Engineer: The site on the tryptophan synthase alpha chain from Pseudomonadota mixes nonpolar patches with charged side chains and exposed loop backbone. How does a minibinder cover the greasy parts while giving partners to the polar groups it takes out of water?

The target sequence is: MSRINMAFANKAKVAYLTAGDGGIAKSVENFVALVKGGVNLLEVGIPYSDPVADGPVIQAAMERALKEHNTTVDTSLEIVSKIRSQDNQVAIILFTYYNPIQTNLAEFIRKAKDAGADGVLVVDLPYEEAGELRHWCKVYGISPITVVAPSTTQKRIKTILAGLDNGFVYYACQKGTTGTRDGLPEDLATHLDSIREVTKLPIAVGFGVSNSQMVSDILKVADGCVVGSYLVKQIANNVTPAELTKITQGLYNVA

The starting binder, 64 residues long, is: MRLTPRQFHLIDHFLEIILGEPVDDDPEELRAQFRRFVRENGISSFRELMRFFRRHRREHGIIR

Analyst: Each variant is compared with the baseline, meaning the best design so far. All structures and outcomes here are computed, and none is measured. Substitutions are always in the binder, and the residues they contact are the target's.

Engineer: What about arginine 6 to histidine, glutamate 16 to leucine and phenylalanine 53 to isoleucine?

Analyst: In the binder's first helix, Arg6 forms a salt bridge with target Glu129, and Glu16 hydrogen-bonds to Ser151 and Thr152. Phe53, in the third helix, grazes Val52. Predicted binding is greatly reduced, and no reliable pose emerges. Losing polar anchors may be responsible, though the substitutions cannot be separated.

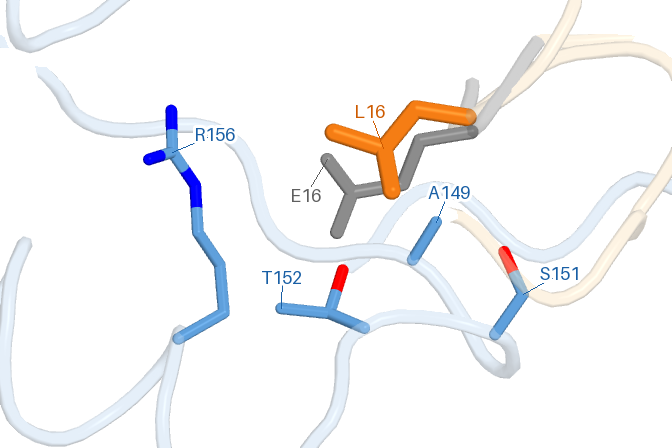
Glutamate 16 to leucine near target Ser151 and Thr152, with the old side chain gray, the new one orange and target residues blue. Here and below, any dashes link polar atoms that lie close in one sampled model; the text counts only contacts that most of the models share.

Engineer: And leucine 10 to methionine, glycine 20 to serine and arginine 64 to isoleucine?

Analyst: Helical Leu10 rests against target Asp124, and the loop backbone of Gly20 bonds to Ser151. Terminal Arg64 pairs with Asp54 and lies against Tyr16, Ile58 and Phe95. Predicted binding is essentially unchanged. Met10 and Ser20 make only glancing contact, while Ile64 keeps that nonpolar patch and adds backbone bonds to Gly228 and Ser229. Gains and losses may cancel.

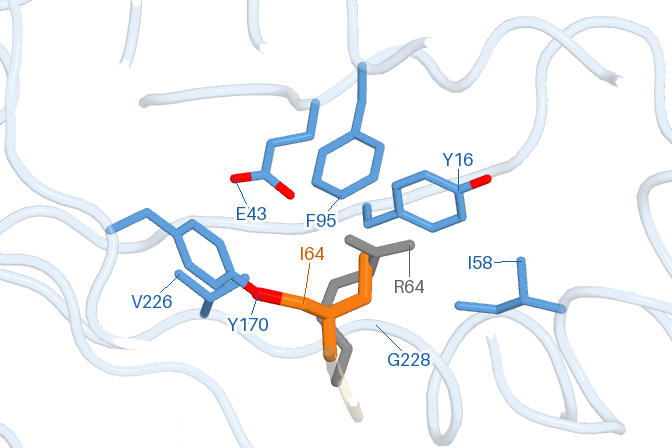
Arginine 64 to isoleucine beside target Tyr16, Ile58 and Phe95.

Engineer: How about phenylalanine 14 to tyrosine with isoleucine 18 to leucine?

Analyst: Both first-helix residues touch target Val52, and Phe14 also meets Asp124. Predicted affinity rises, making this the baseline. Tyr14 keeps those partners, Leu18 moves to Ala53, and binder Ile62 gains a backbone bond to Ala53. A hydroxyl may suit the acidic neighbour, or leucine's branching may fit the target loop better.

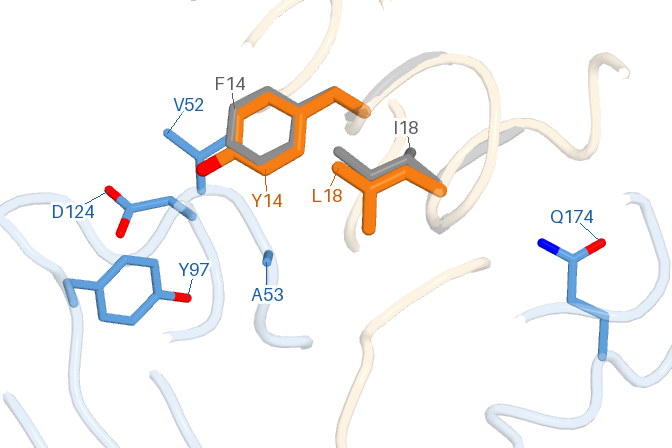
Phenylalanine 14 to tyrosine and isoleucine 18 to leucine near target Val52, Ala53 and Asp124.

Engineer: What follows from leucine 19 to glycine and arginine 64 to valine?

Analyst: Leu19, in the first helix, has no lasting target contact. Arg64 now lies against Gly206 and Phe207 and bonds to the backbones of Cys173 and Ser229. The variant is inferior by the score. Val64 keeps most of these contacts but loses Cys173, and the flexible glycine may loosen the helix.

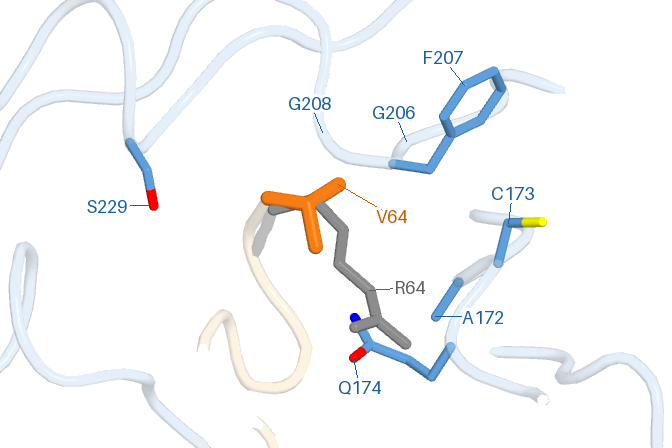
Arginine 64 to valine beside target Cys173, Phe207 and Ser229.

Engineer: Consider histidine 9 to arginine, histidine 13 to tyrosine and tyrosine 14 to tryptophan.

Analyst: Along the first helix, both histidines touch target Pro126, with His9 bonding to Glu129 and His13 to the Val123 backbone. Tyr14 meets Val52 and Asp124. Predicted affinity falls sharply, with no dependable placement of the binder. Three larger side chains may overcrowd this face.

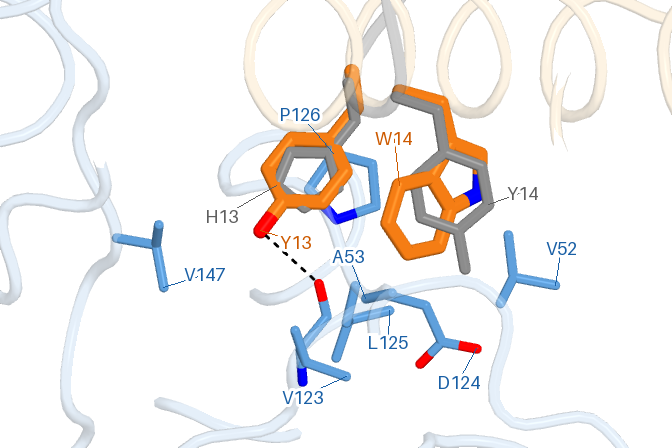
Histidine 13 to tyrosine and tyrosine 14 to tryptophan near target Val52, Asp124 and Pro126.

Engineer: What about arginine 6 to methionine, aspartate 25 to leucine and isoleucine 62 to leucine?

Analyst: Arg6 pairs with target Glu129, and loop residue Asp25 touches Lys155. In the tail, Ile62 contacts Ala53, Phe95, Val123 and Tyr170. Predicted binding is much reduced, and the pose is uncertain. Putting nonpolar groups beside charged partners could contribute, as could the reshaped tail.

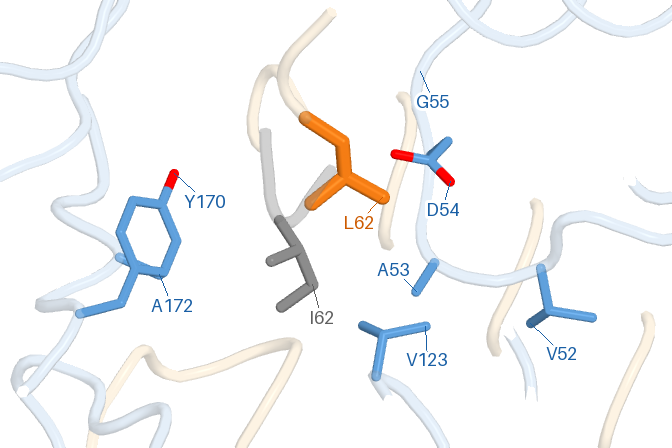
Isoleucine 62 to leucine, with the variant laid onto the earlier pose, near target Ala53, Val123 and Tyr170.

Engineer: And aspartate 25 to tyrosine with arginine 54 to isoleucine?

Analyst: Asp25 touches target Lys155, while third-helix Arg54 pairs with Asp50 and leans on Val52. Predicted affinity stays about level, so the baseline stands. Tyr25 lies against Arg156, Ile54 keeps Val52, and binder Arg64 regains its bridge to Asp54. The Asp50 bridge seems dispensable, or its loss is offset.

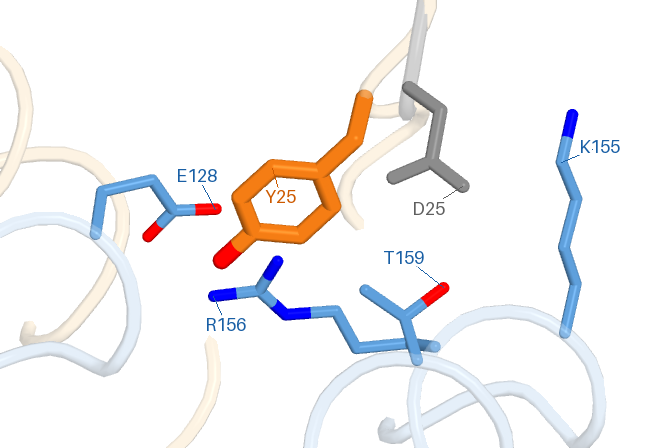
Aspartate 25 to tyrosine near target Lys155 and Arg156.

Engineer: How do leucine 18 to lysine and arginine 64 to leucine fare?

Analyst: Leu18 covers target Ala53, and Arg64 contacts Cys173, Gly206, Phe207 and Ser229. Predicted binding is reduced. No trustworthy pose is available to explain it, but a charge against nonpolar Ala53 may be costly, and leucine's side chain cannot hydrogen-bond as arginine's does.

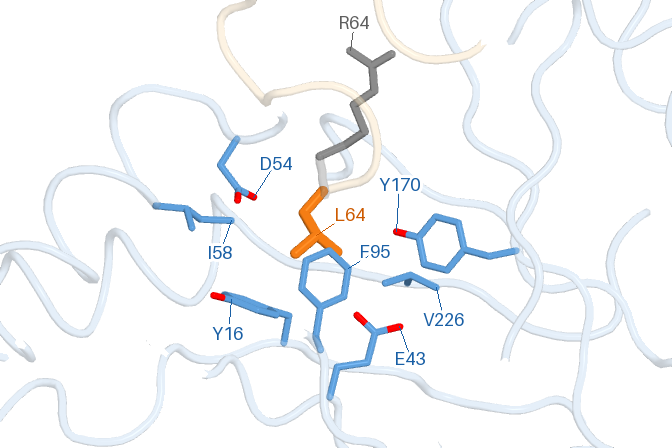
Arginine 64 to leucine near target Tyr16, Asp54 and Phe95.

Engineer: Take leucine 18 to isoleucine, histidine 56 to tyrosine and isoleucine 63 to glutamate.

Analyst: Leu18 touches target Ala53, third-helix His56 has no stable partner, and tail residue Ile63 sits against Tyr16, Ile58 and Phe95. Predicted affinity falls. Ile18 keeps Ala53, Tyr56 reaches Lys175, and Glu63 relocates toward Val57, Gly208 and Ser229. Binder Ile62 loses its bond to Ala53. Disturbed tail packing is a possible cause, though no substitution is isolated.

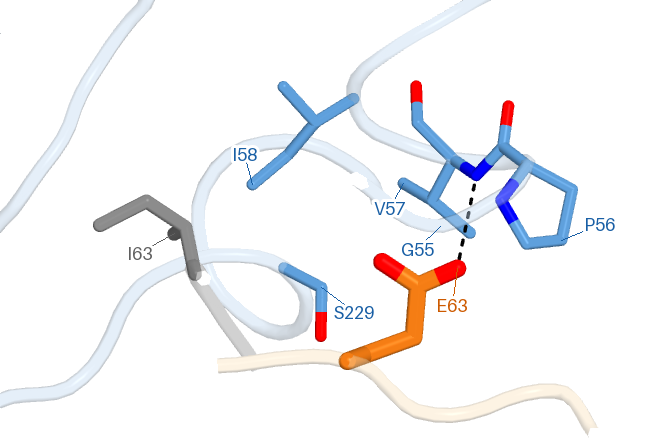
Isoleucine 63 to glutamate, with the old binder laid onto the new pose, near target Val57 and Ser229.

Engineer: What of glutamate 16 to valine and arginine 57 to glutamine?

Analyst: Glu16 bonds to target Ser151 and Thr152. Third-helix Arg57 touches Val52 and bonds to Gln59 and the Asp54 backbone. This variant is far inferior by the score and has no settled pose. Both variants with a nonpolar residue 16 fare badly, which suggests that glutamate's bond to Thr152 matters.

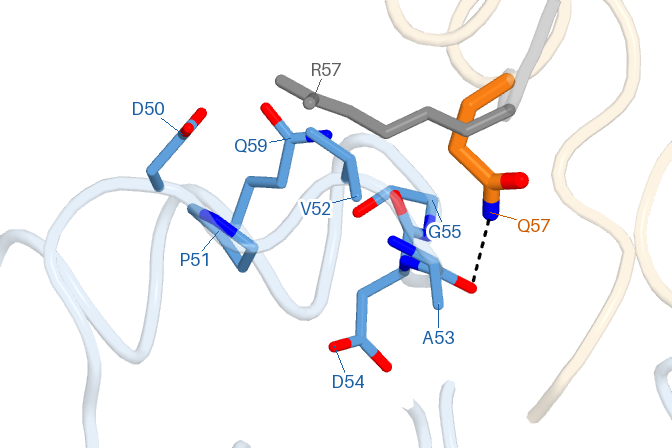
Arginine 57 to glutamine near target Val52, Asp54 and Gln59.

Engineer: And arginine 57 to valine alone?

Analyst: Arg57 has those same contacts with target Val52, Asp54 and Gln59. Predicted binding is greatly improved, and this becomes the baseline. Val57 nestles against Ala53 and Asp54, and the pose shifts. Binder Val23 reaches target Arg156 and binder Asp25 pairs with Lys155, while Ile62 in the tail gives up backbone bonds. A compact nonpolar side chain probably lets the binder seat better.

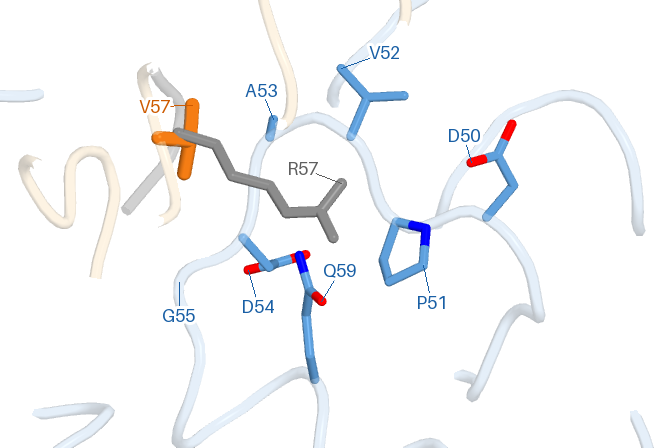
Arginine 57 to valine near target Ala53, Asp54 and Gln59.

Engineer: What happens with aspartate 12 to methionine and isoleucine 63 to glutamate?

Analyst: First-helix Asp12 has no persistent contact, and Ile63 now offers only a backbone bond to target Tyr170. Predicted affinity rises, and both substitutions carry forward. Glu63 hydrogen-bonds to Ser229, and binder Asp24 pairs with Lys155. Glutamate may suit position 63 now because isoleucine has already left its nonpolar patch. Met12 stays off the target but could contribute indirectly.

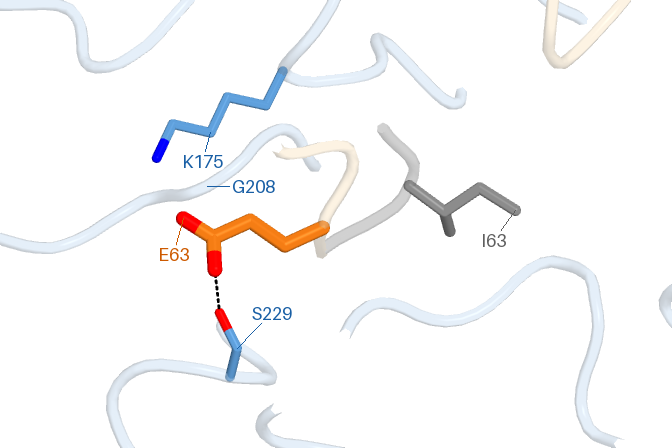
Isoleucine 63 to glutamate, with the old binder laid onto the new pose, near target Lys175, Gly208 and Ser229.

Engineer: How about histidine 13 to tyrosine by itself?

Analyst: His13 bonds to the target's Val123 backbone and touches Pro126. Predicted binding is about unchanged, and histidine stays. Tyr13 keeps Pro126 without the bond, while binder Glu16 gains a bridge to Arg156, perhaps in compensation. Tyrosine alone thus seems unlikely to explain the drop seen with Arg9 and Trp14, although the baseline differs.

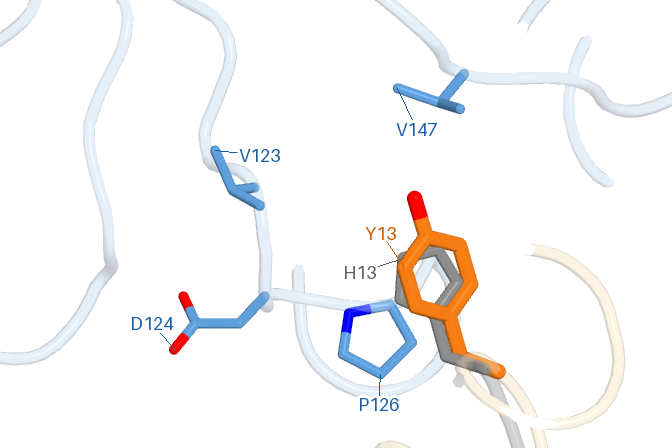
Histidine 13 to tyrosine beside target Val123 and Pro126.

Engineer: Consider arginine 6 to tyrosine, leucine 19 to valine and aspartate 25 to asparagine.

Analyst: Arg6 now touches target Tyr98 and Glu129 and bonds to Gln102, and Leu19 has no regular partner. Asp25 engages Arg156 and Thr159 but lies near negatively charged Glu128. The variant is superior by the score and becomes the baseline. Tyr6 spreads over Tyr98, Leu125, Pro126 and Glu129 and bonds to the Asp124 backbone. Asn25 hydrogen-bonds to Arg156 and Thr159, while Val19 remains uninvolved. Broader packing and relief of charge repulsion could both help.

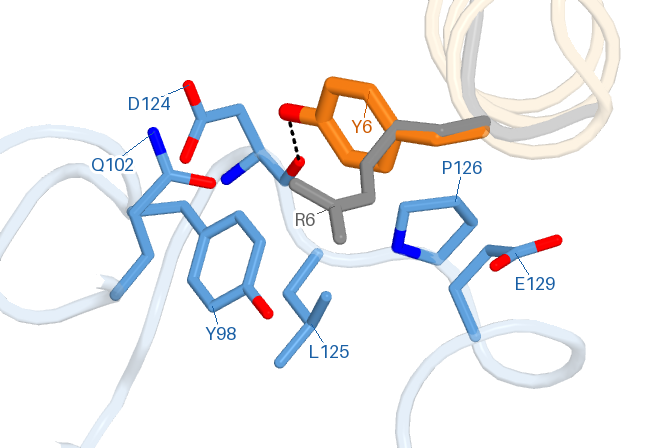
Arginine 6 to tyrosine among target Tyr98, Asp124, Leu125 and Pro126.

Engineer: What about histidine 9 to arginine, isoleucine 17 to glutamine and glycine 20 to serine?

Analyst: His9 contacts target Pro126, Glu128 and Glu129. First-helix Ile17 covers Val147 and Ala149 and bonds through its backbone to Gln174, while Gly20 brushes Ser151. Predicted affinity falls steeply, leaving no credible pose. Glutamine may suit the nonpolar patch poorly. Arg9 also recurs in a large drop, hinting that fit outweighs charge there.

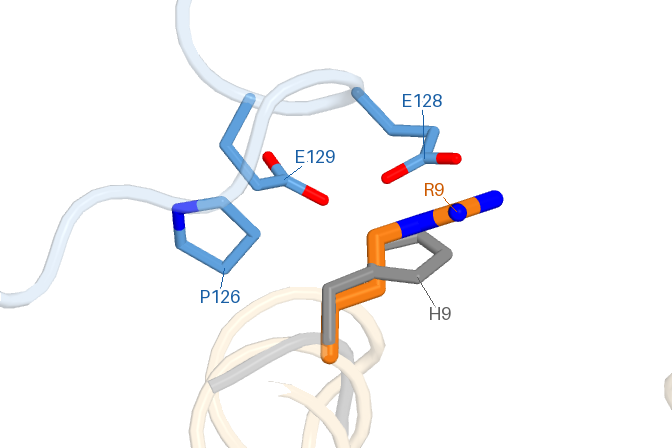
Histidine 9 to arginine near target Pro126, Glu128 and Glu129.

Engineer: Which design is best overall?

Analyst: It is the baseline carrying Tyr6, Met12, Tyr14, Leu18, Val19, Asn25, Val57 and Glu63. Its predicted binding is greatly improved over the start, with a confidently modelled interface.

Its sequence is: MRLTPYQFHLIMHYLEILVGEPVDNDPEELRAQFRRFVRENGISSFRELMRFFRRHVREHGIER

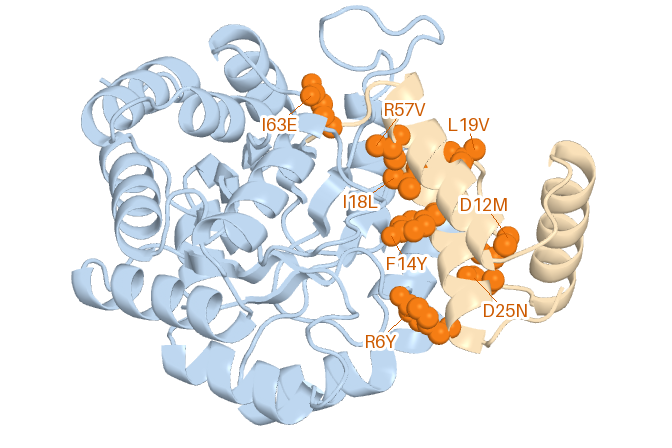
The whole final complex, with the target pale blue, the binder pale orange and side chains that differ from the start as orange spheres.

Engineer: So what does this target want from a binder?

Analyst: The predictions most clearly favor a compact nonpolar residue at binder position 57, against target Ala53. Along the first helix, they favor tyrosine at 6 and histidines at 9 and 13, rings that both pack and hydrogen-bond along the target's Val123 to Glu129 stretch, though tyrosine is tolerated at 13. Binder Tyr14 and Leu18 cover the target's Val52 and Ala53, Ile17 covers Val147 and Ala149, and Glu16 supplies a polar partner for Thr152.

In the binder's loop, the favored design pairs Asp24 with target Lys155 and places neutral, polar Asn25 by Arg156 and Thr159. In its tail, Glu63 meets target Lys175 and Ser229, a choice favored only after the pose shifts, and Arg64 combines nonpolar packing with a bridge to Asp54.

The predictions argue against nonpolar residues at binder position 16, polar or charged ones at 17 and 18, and extra bulk at 9 and 14. These cautions come from combined substitutions, so each is less certain than the preference for valine at 57.